# Designing a minibinder for a plant ACT-like domain

The target is a rosid plant protein containing a bHLH transcription factor ACT-like domain; the sequence may cover just one domain. The site comprises a stretch of beta sheet, a neighbouring helix and nearby loops.

Target sequence: MKEEESVGASASCNSSVADVQVKISGSNVIVRVISHKIVGQVSKIITVFERLSFEVLHLNISSMEDTVLYQFVVKIGLECQLSLEELAVGVQQTFCDQKMLTSTG

Starting 87-residue minibinder: LNLSAKDDKEDIKELVKSRKYLLPNTGEISLNVKEEDGVVYSMFFQRKKDGTFNISFSAPNSGISISAVVSQEELDKVFEAFEKLLQ

All structures and binding effects here are computed, not measured. Each design alters the current lead, initially the starting sequence. Residues belong to the binder unless marked as the target's.

## The first strand and its surroundings

What does K34→I do in the first strand? It is predicted to be tolerated, ranking about level with the start, which remains the lead. Neither lysine nor isoleucine gives a reliable model of the complex, so there are no contacts to compare.

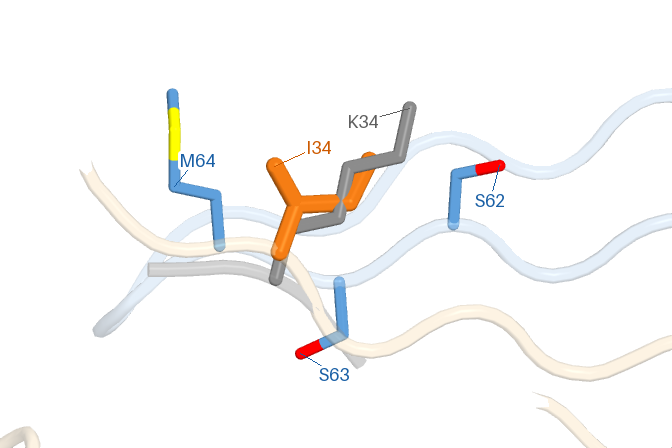
K34→I near target S62, S63 and M64, with the old side chain gray, the new one orange and target residues blue. In every panel, a dashed line is a polar contact in that particular model; only those that persist from model to model count as bonds in the text.

How do E14→Y in the first helix, S30→M in the strand and E36→D in a loop fare together? The design ranks lower. Two polar side chains become larger and more hydrophobic, but the binder's placement stays uncertain and offers no explanation.

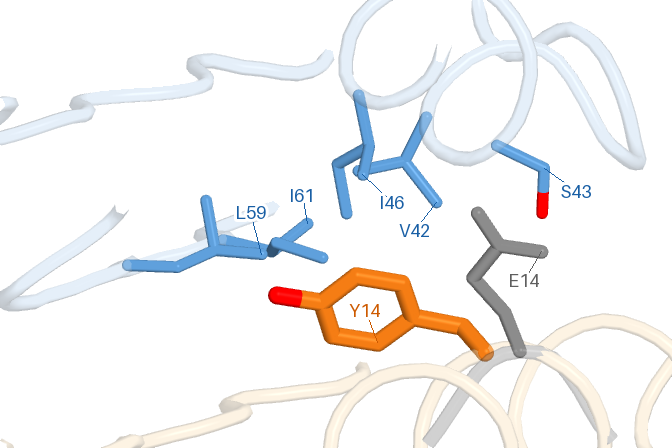
E14→Y near target V42, S43, I46, L59 and I61, with the old binder laid onto the new pose.

What follows from I29→L in the strand? The change is predicted to be advantageous, and this design becomes the current lead. The binder now docks convincingly, with L29 against target L59. Leucine branches farther from the backbone than isoleucine, which may let it fit that hydrophobic neighbour better.

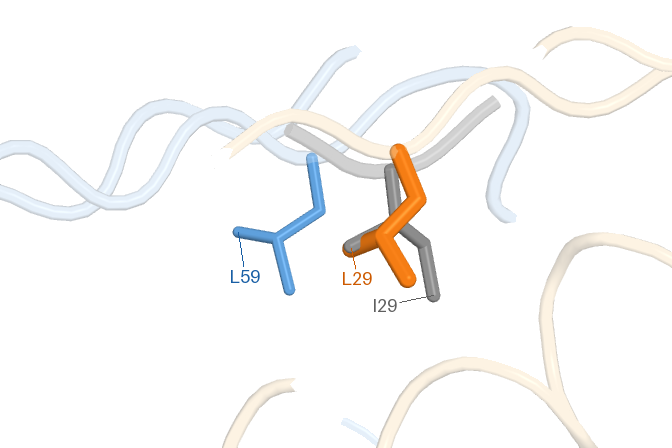
I29→L beside target L59.

What happens with A5→G, L22→F and L31→K? The modelled interface deteriorates sharply, and the binder loses its defined position. In the lead, helix residue L22 rests on target V56 and L59, strand residue L31 meets target I61, and A5 has no stable partner. Extra bulk or a charge could disturb this hydrophobic patch, though neither is tested alone.

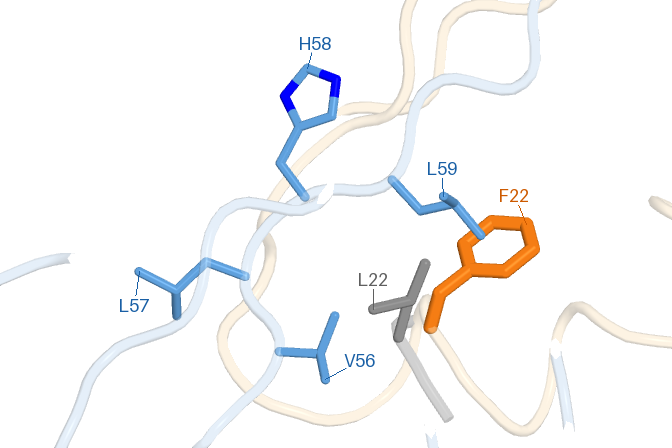
L22→F laid onto the earlier pose, near target V56, L57, H58 and L59.

How does the strand respond to E28→Q, L29→I and S30→G? This design ranks far lower. In the lead, E28 and S30 pair their backbones with target L57, L59 and I61, and also hydrogen-bond to target H58 and N60, respectively. No dependable docking survives. Flexible glycine may loosen the pairing, but restoring the original isoleucine could be enough by itself.

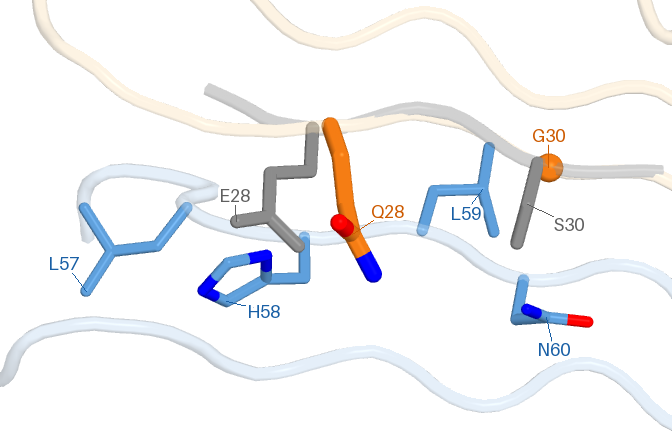
E28→Q and S30→G opposite target L57, H58, L59 and N60.

## The helix face and the strand beside it

What is the effect of E10→D, K13→L and Y21→W along the helix? Together they are predicted to be severely damaging. E10 and K13 only graze the target loop around V39, whereas Y21 lies against target I46. The variant cannot be placed reliably, perhaps because tryptophan is too bulky there, although the other changes may contribute.

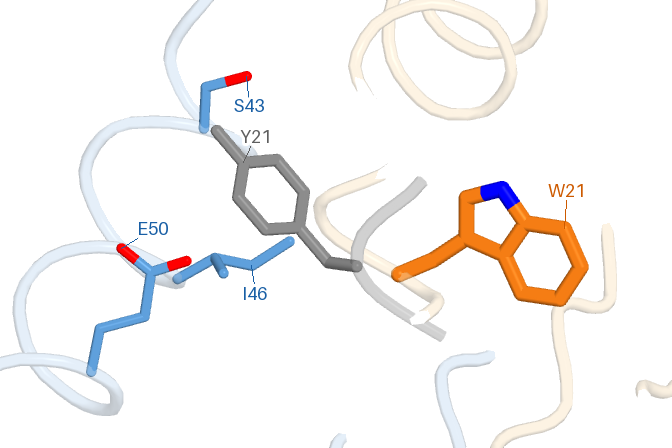
Y21→W near target S43, I46 and E50.

Where do K13→E, E14→I and E28→Y leave the design? It ranks lower. E13 settles on target V39, and I14 touches target V42, I61 and Y70 but gives up glutamate's hydrogen bond to the target G40 backbone. Y28 keeps the strand pairing while losing the hydrogen bond to target H58. The added packing may not repay the lost polar interactions.

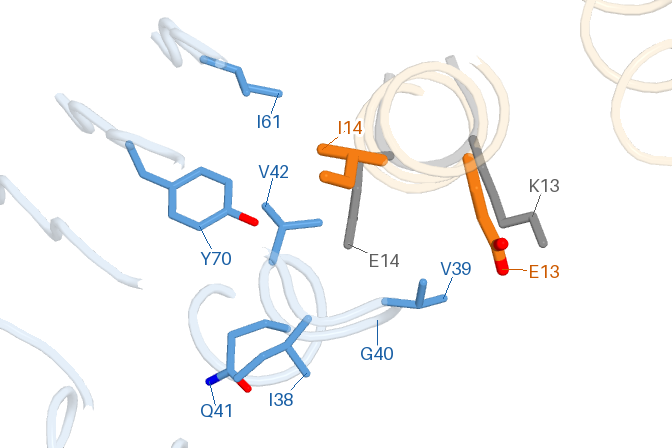
E14→I and K13→E near target V39, G40, V42, I61 and Y70.

What comes of D7→E, Y21→V and E28→I? The modelled interface improves greatly, and all three changes join L29 in the current lead. The longer E7 reaches target E65. V21 sits on target V56 and L59, whereas tyrosine lay on target I46. I28, well suited to a strand, keeps the backbone pairing and still touches target H58, without the hydrogen bond.

Elsewhere, E14 gains a hydrogen bond to target Y70, K17 meets target G40 and K20 meets target I46, while N32 leaves target S62. A smaller residue at 21 may let the helix seat better, but no single change can take the credit.

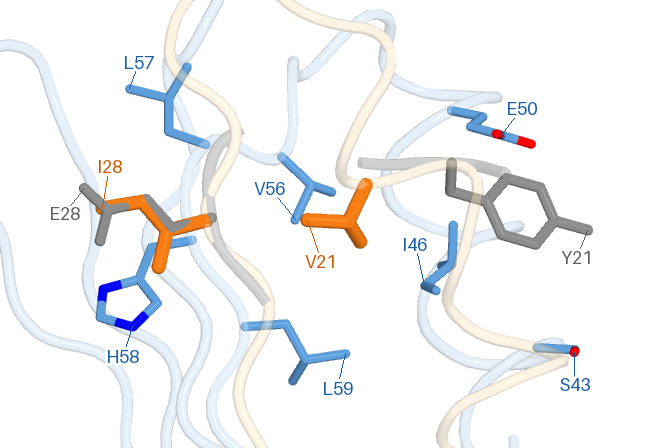
E28→I and Y21→V near target I46, V56, L57, H58 and L59.

How does K17→F fare in the helix? It is predicted to destabilize the complex strongly. Lysine lies against target G40, and with phenylalanine the docking becomes uncertain. A flexible, charged chain may suit this loop better than a rigid ring.

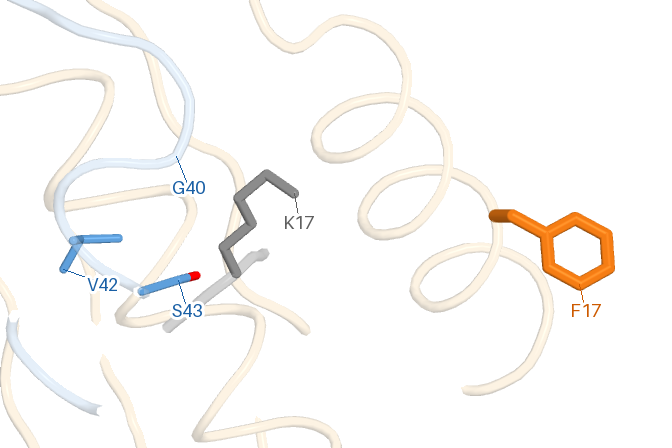
K17→F laid onto the earlier pose, near target G40, V42 and S43.

What do K20→I, T26→S and K34→R do together? The design ranks far lower and has no trustworthy placement. In the lead, K20 touches target I46 and forms a salt bridge with target E50, T26 skims target L57, and K34 pairs its backbone with target S63. Isoleucine cannot make the salt bridge, which is one plausible cause among the three changes.

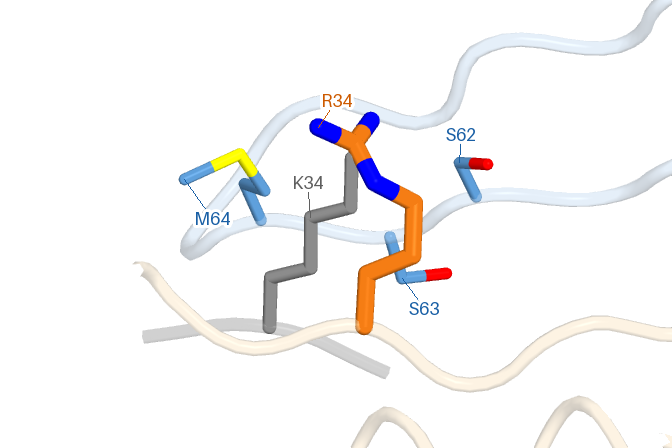
K34→R near target S62, S63 and M64.

What does S30→Y do midway along the strand? The modelled interface deteriorates badly. Serine hydrogen-bonds to target N60 while its backbone pairs with target L59 and I61. Tyrosine leaves the binder without a settled position, suggesting that its ring is hard to accommodate even though it also carries a hydroxyl.

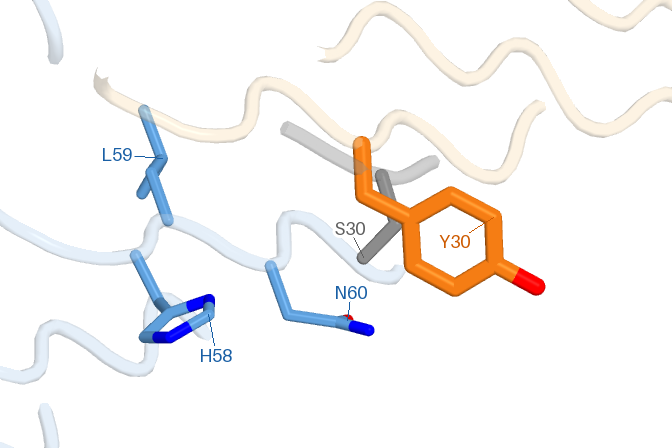
S30→Y opposite target H58, L59 and N60.

What results from E10→Q in the helix? It is predicted to be highly damaging. Glutamate only brushes target K37 and V39, while glutamine rests on that lysine. V21 and L22 gain hydrophobic contacts, but E14, K17 and K20 lose their links to target Y70, G40 and I46, respectively. Removing a negative charge near target K37 may alter how the helix sits.

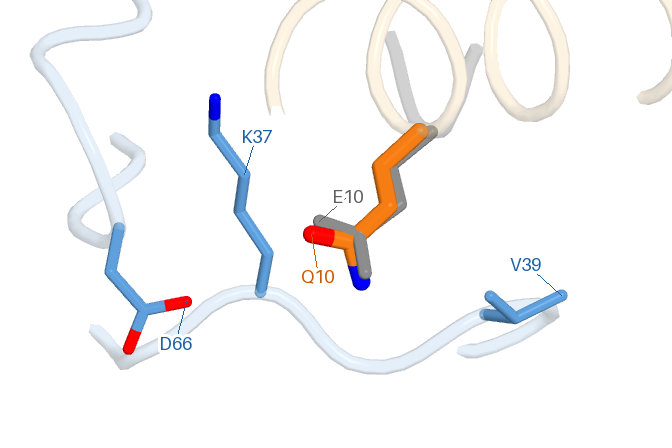
E10→Q near target K37, V39 and D66.

How do D11→N, K17→F and N25→K compare with the lead? The combination ranks lower. D11 has a salt bridge with target K37 and a hydrogen bond to target S63; neutral asparagine hardly touches either. F17 lies on target S43 and I46, and K20 loses its salt bridge with target E50. Position 25 has no lasting contact either way. The two lost charge pairs probably outweigh the new packing.

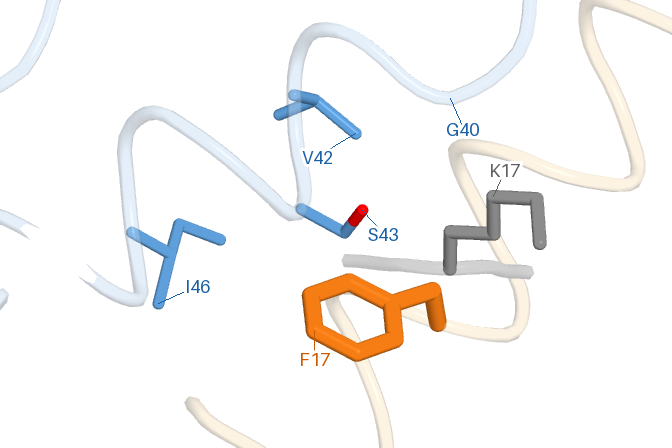
K17→F near target G40, V42, S43 and I46.

## Along the strand to the following loop

What happens with K34→A at the strand's end? The change is predicted to destabilize the complex greatly. Backbone pairing with target S63 disappears and the binder shifts, gaining some packing but losing helix contacts with target Y70, G40 and, through K20, I46. Alanine could make the same backbone bond, so lysine's contribution is presumably indirect.

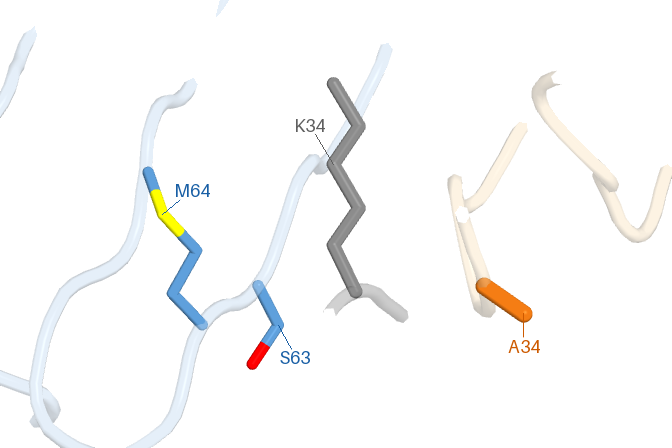
K34→A near target S63 and M64.

What about E35→F in the adjoining loop? The design ranks much lower. Glutamate grazes target M64, phenylalanine finds no consistent partner, and neighbouring E36 loses its contact with that methionine. The loop may rearrange, but these small differences hardly explain so large a drop.

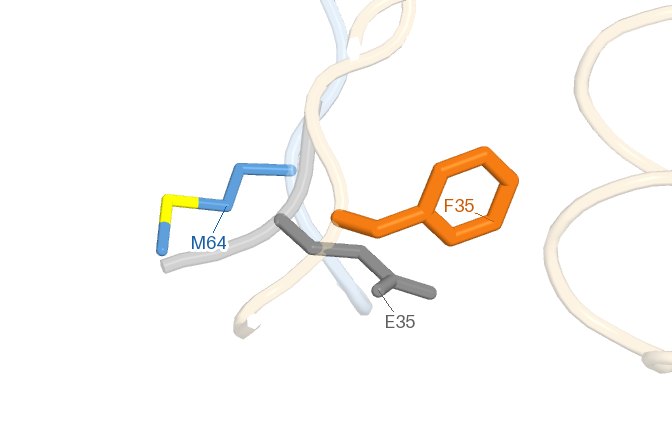
E35→F near target M64.

How do V21→L, K34→A and E36→L perform? They are predicted to be very damaging, leaving no credible docking. In the lead, V21 touches target V56 and L59, K34 pairs with target S63, and E36 touches target M64. Since K34→A is harmful alone, this result says little about either leucine.

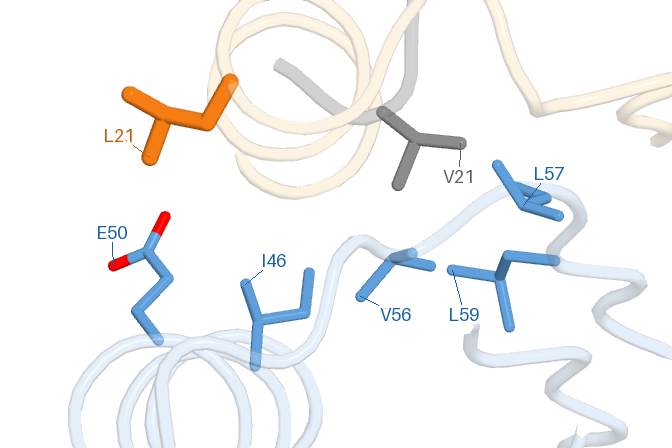
V21→L laid onto the earlier pose, near target I46, E50, V56 and L59.

What does L31→Y do in the strand? The modelled interface deteriorates markedly. Tyrosine still meets target I61, while V21 gains a contact with target I46 and E36 parts from target M64. The larger, more polar ring may nudge the binder out of place, though the contacts give only a partial explanation.

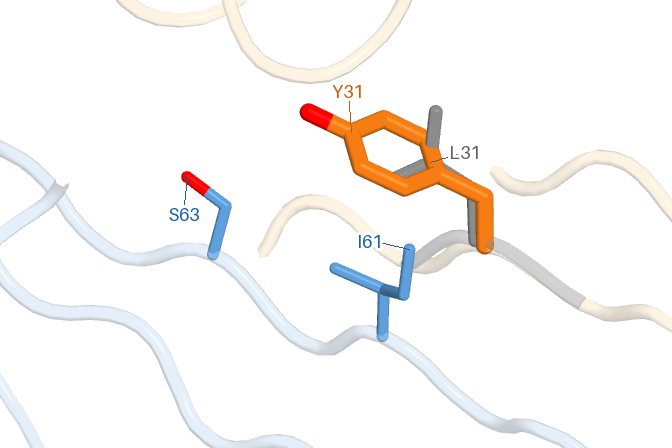
L31→Y near target I61 and S63.

Where do E10→L, L15→A and K34→S place the design? It ranks far lower, and its docking is unresolved. In the lead, E10 lightly touches target K37 and V39, L15 just reaches target I61, and K34 pairs with target S63. The result echoes the single changes E10→Q and K34→A, but the three effects cannot be separated.

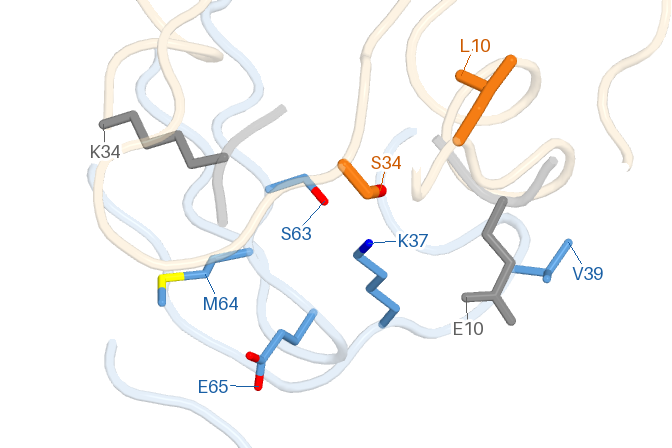
K34→S and E10→L laid onto the earlier pose, near target K37, V39, S63, M64 and E65.

What follows from S30→T? It is predicted to be tolerated, ranking about the same, and the lead stays unchanged. Threonine keeps the backbone pairing with target L59 and I61 and touches target N60 without a hydrogen bond, while P24 loses contact with target E55. Set beside tyrosine, this suggests that compact size matters more here than that hydrogen bond.

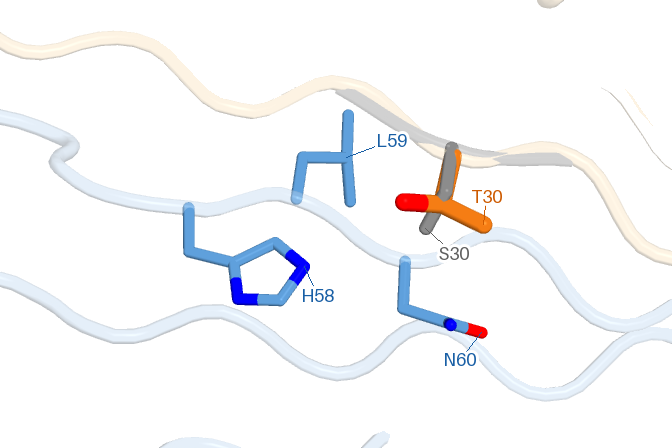
S30→T opposite target H58, L59 and N60.

## The interface as a whole

The best design carries D7→E, Y21→V, E28→I and I29→L. It ranks far higher than the start, and its interface is predicted with confidence.

Final sequence: LNLSAKEDKEDIKELVKSRKVLLPNTGILSLNVKEEDGVVYSMFFQRKKDGTFNISFSAPNSGISISAVVSQEELDKVFEAFEKLLQ

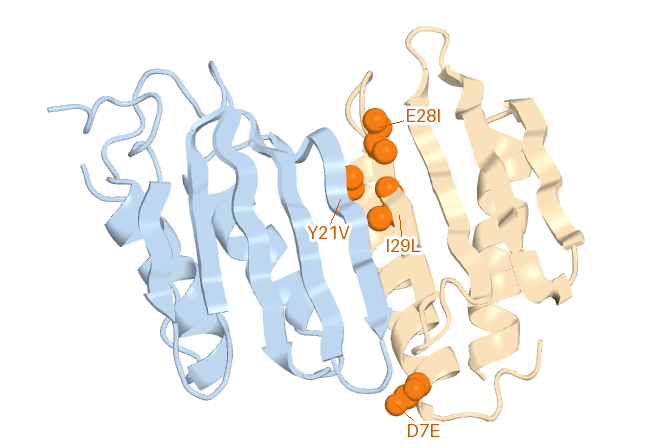
The final complex, with the target pale blue, the binder pale orange and side chains that differ from the start as orange spheres.

The predictions favor a binder that extends the target's sheet, pairing the backbones of I28, S30, N32 and K34 with target L57, L59, I61 and S63. They favor leucines at 29 and 31 against target L59 and I61, and a compact serine or threonine at 30. V21 on target V56 and L59, I28 on target H58 and E7 on target E65 are supported as a group.

Around this core, the models prefer charged helix residues: D11 and E10 near target K37, E14 hydrogen-bonding to target G40, V42 and Y70, K17 beside target G40, and K20 paired with target E50. Of these, only E10 and K17 are tested singly. The predictions argue against tyrosine at 30 or 31, phenylalanine at 17 or 35, alanine at 34 and loss of the negative charge at 10. They also suggest caution about trading the helix's hydrogen bonds and salt bridges for extra hydrophobic contact.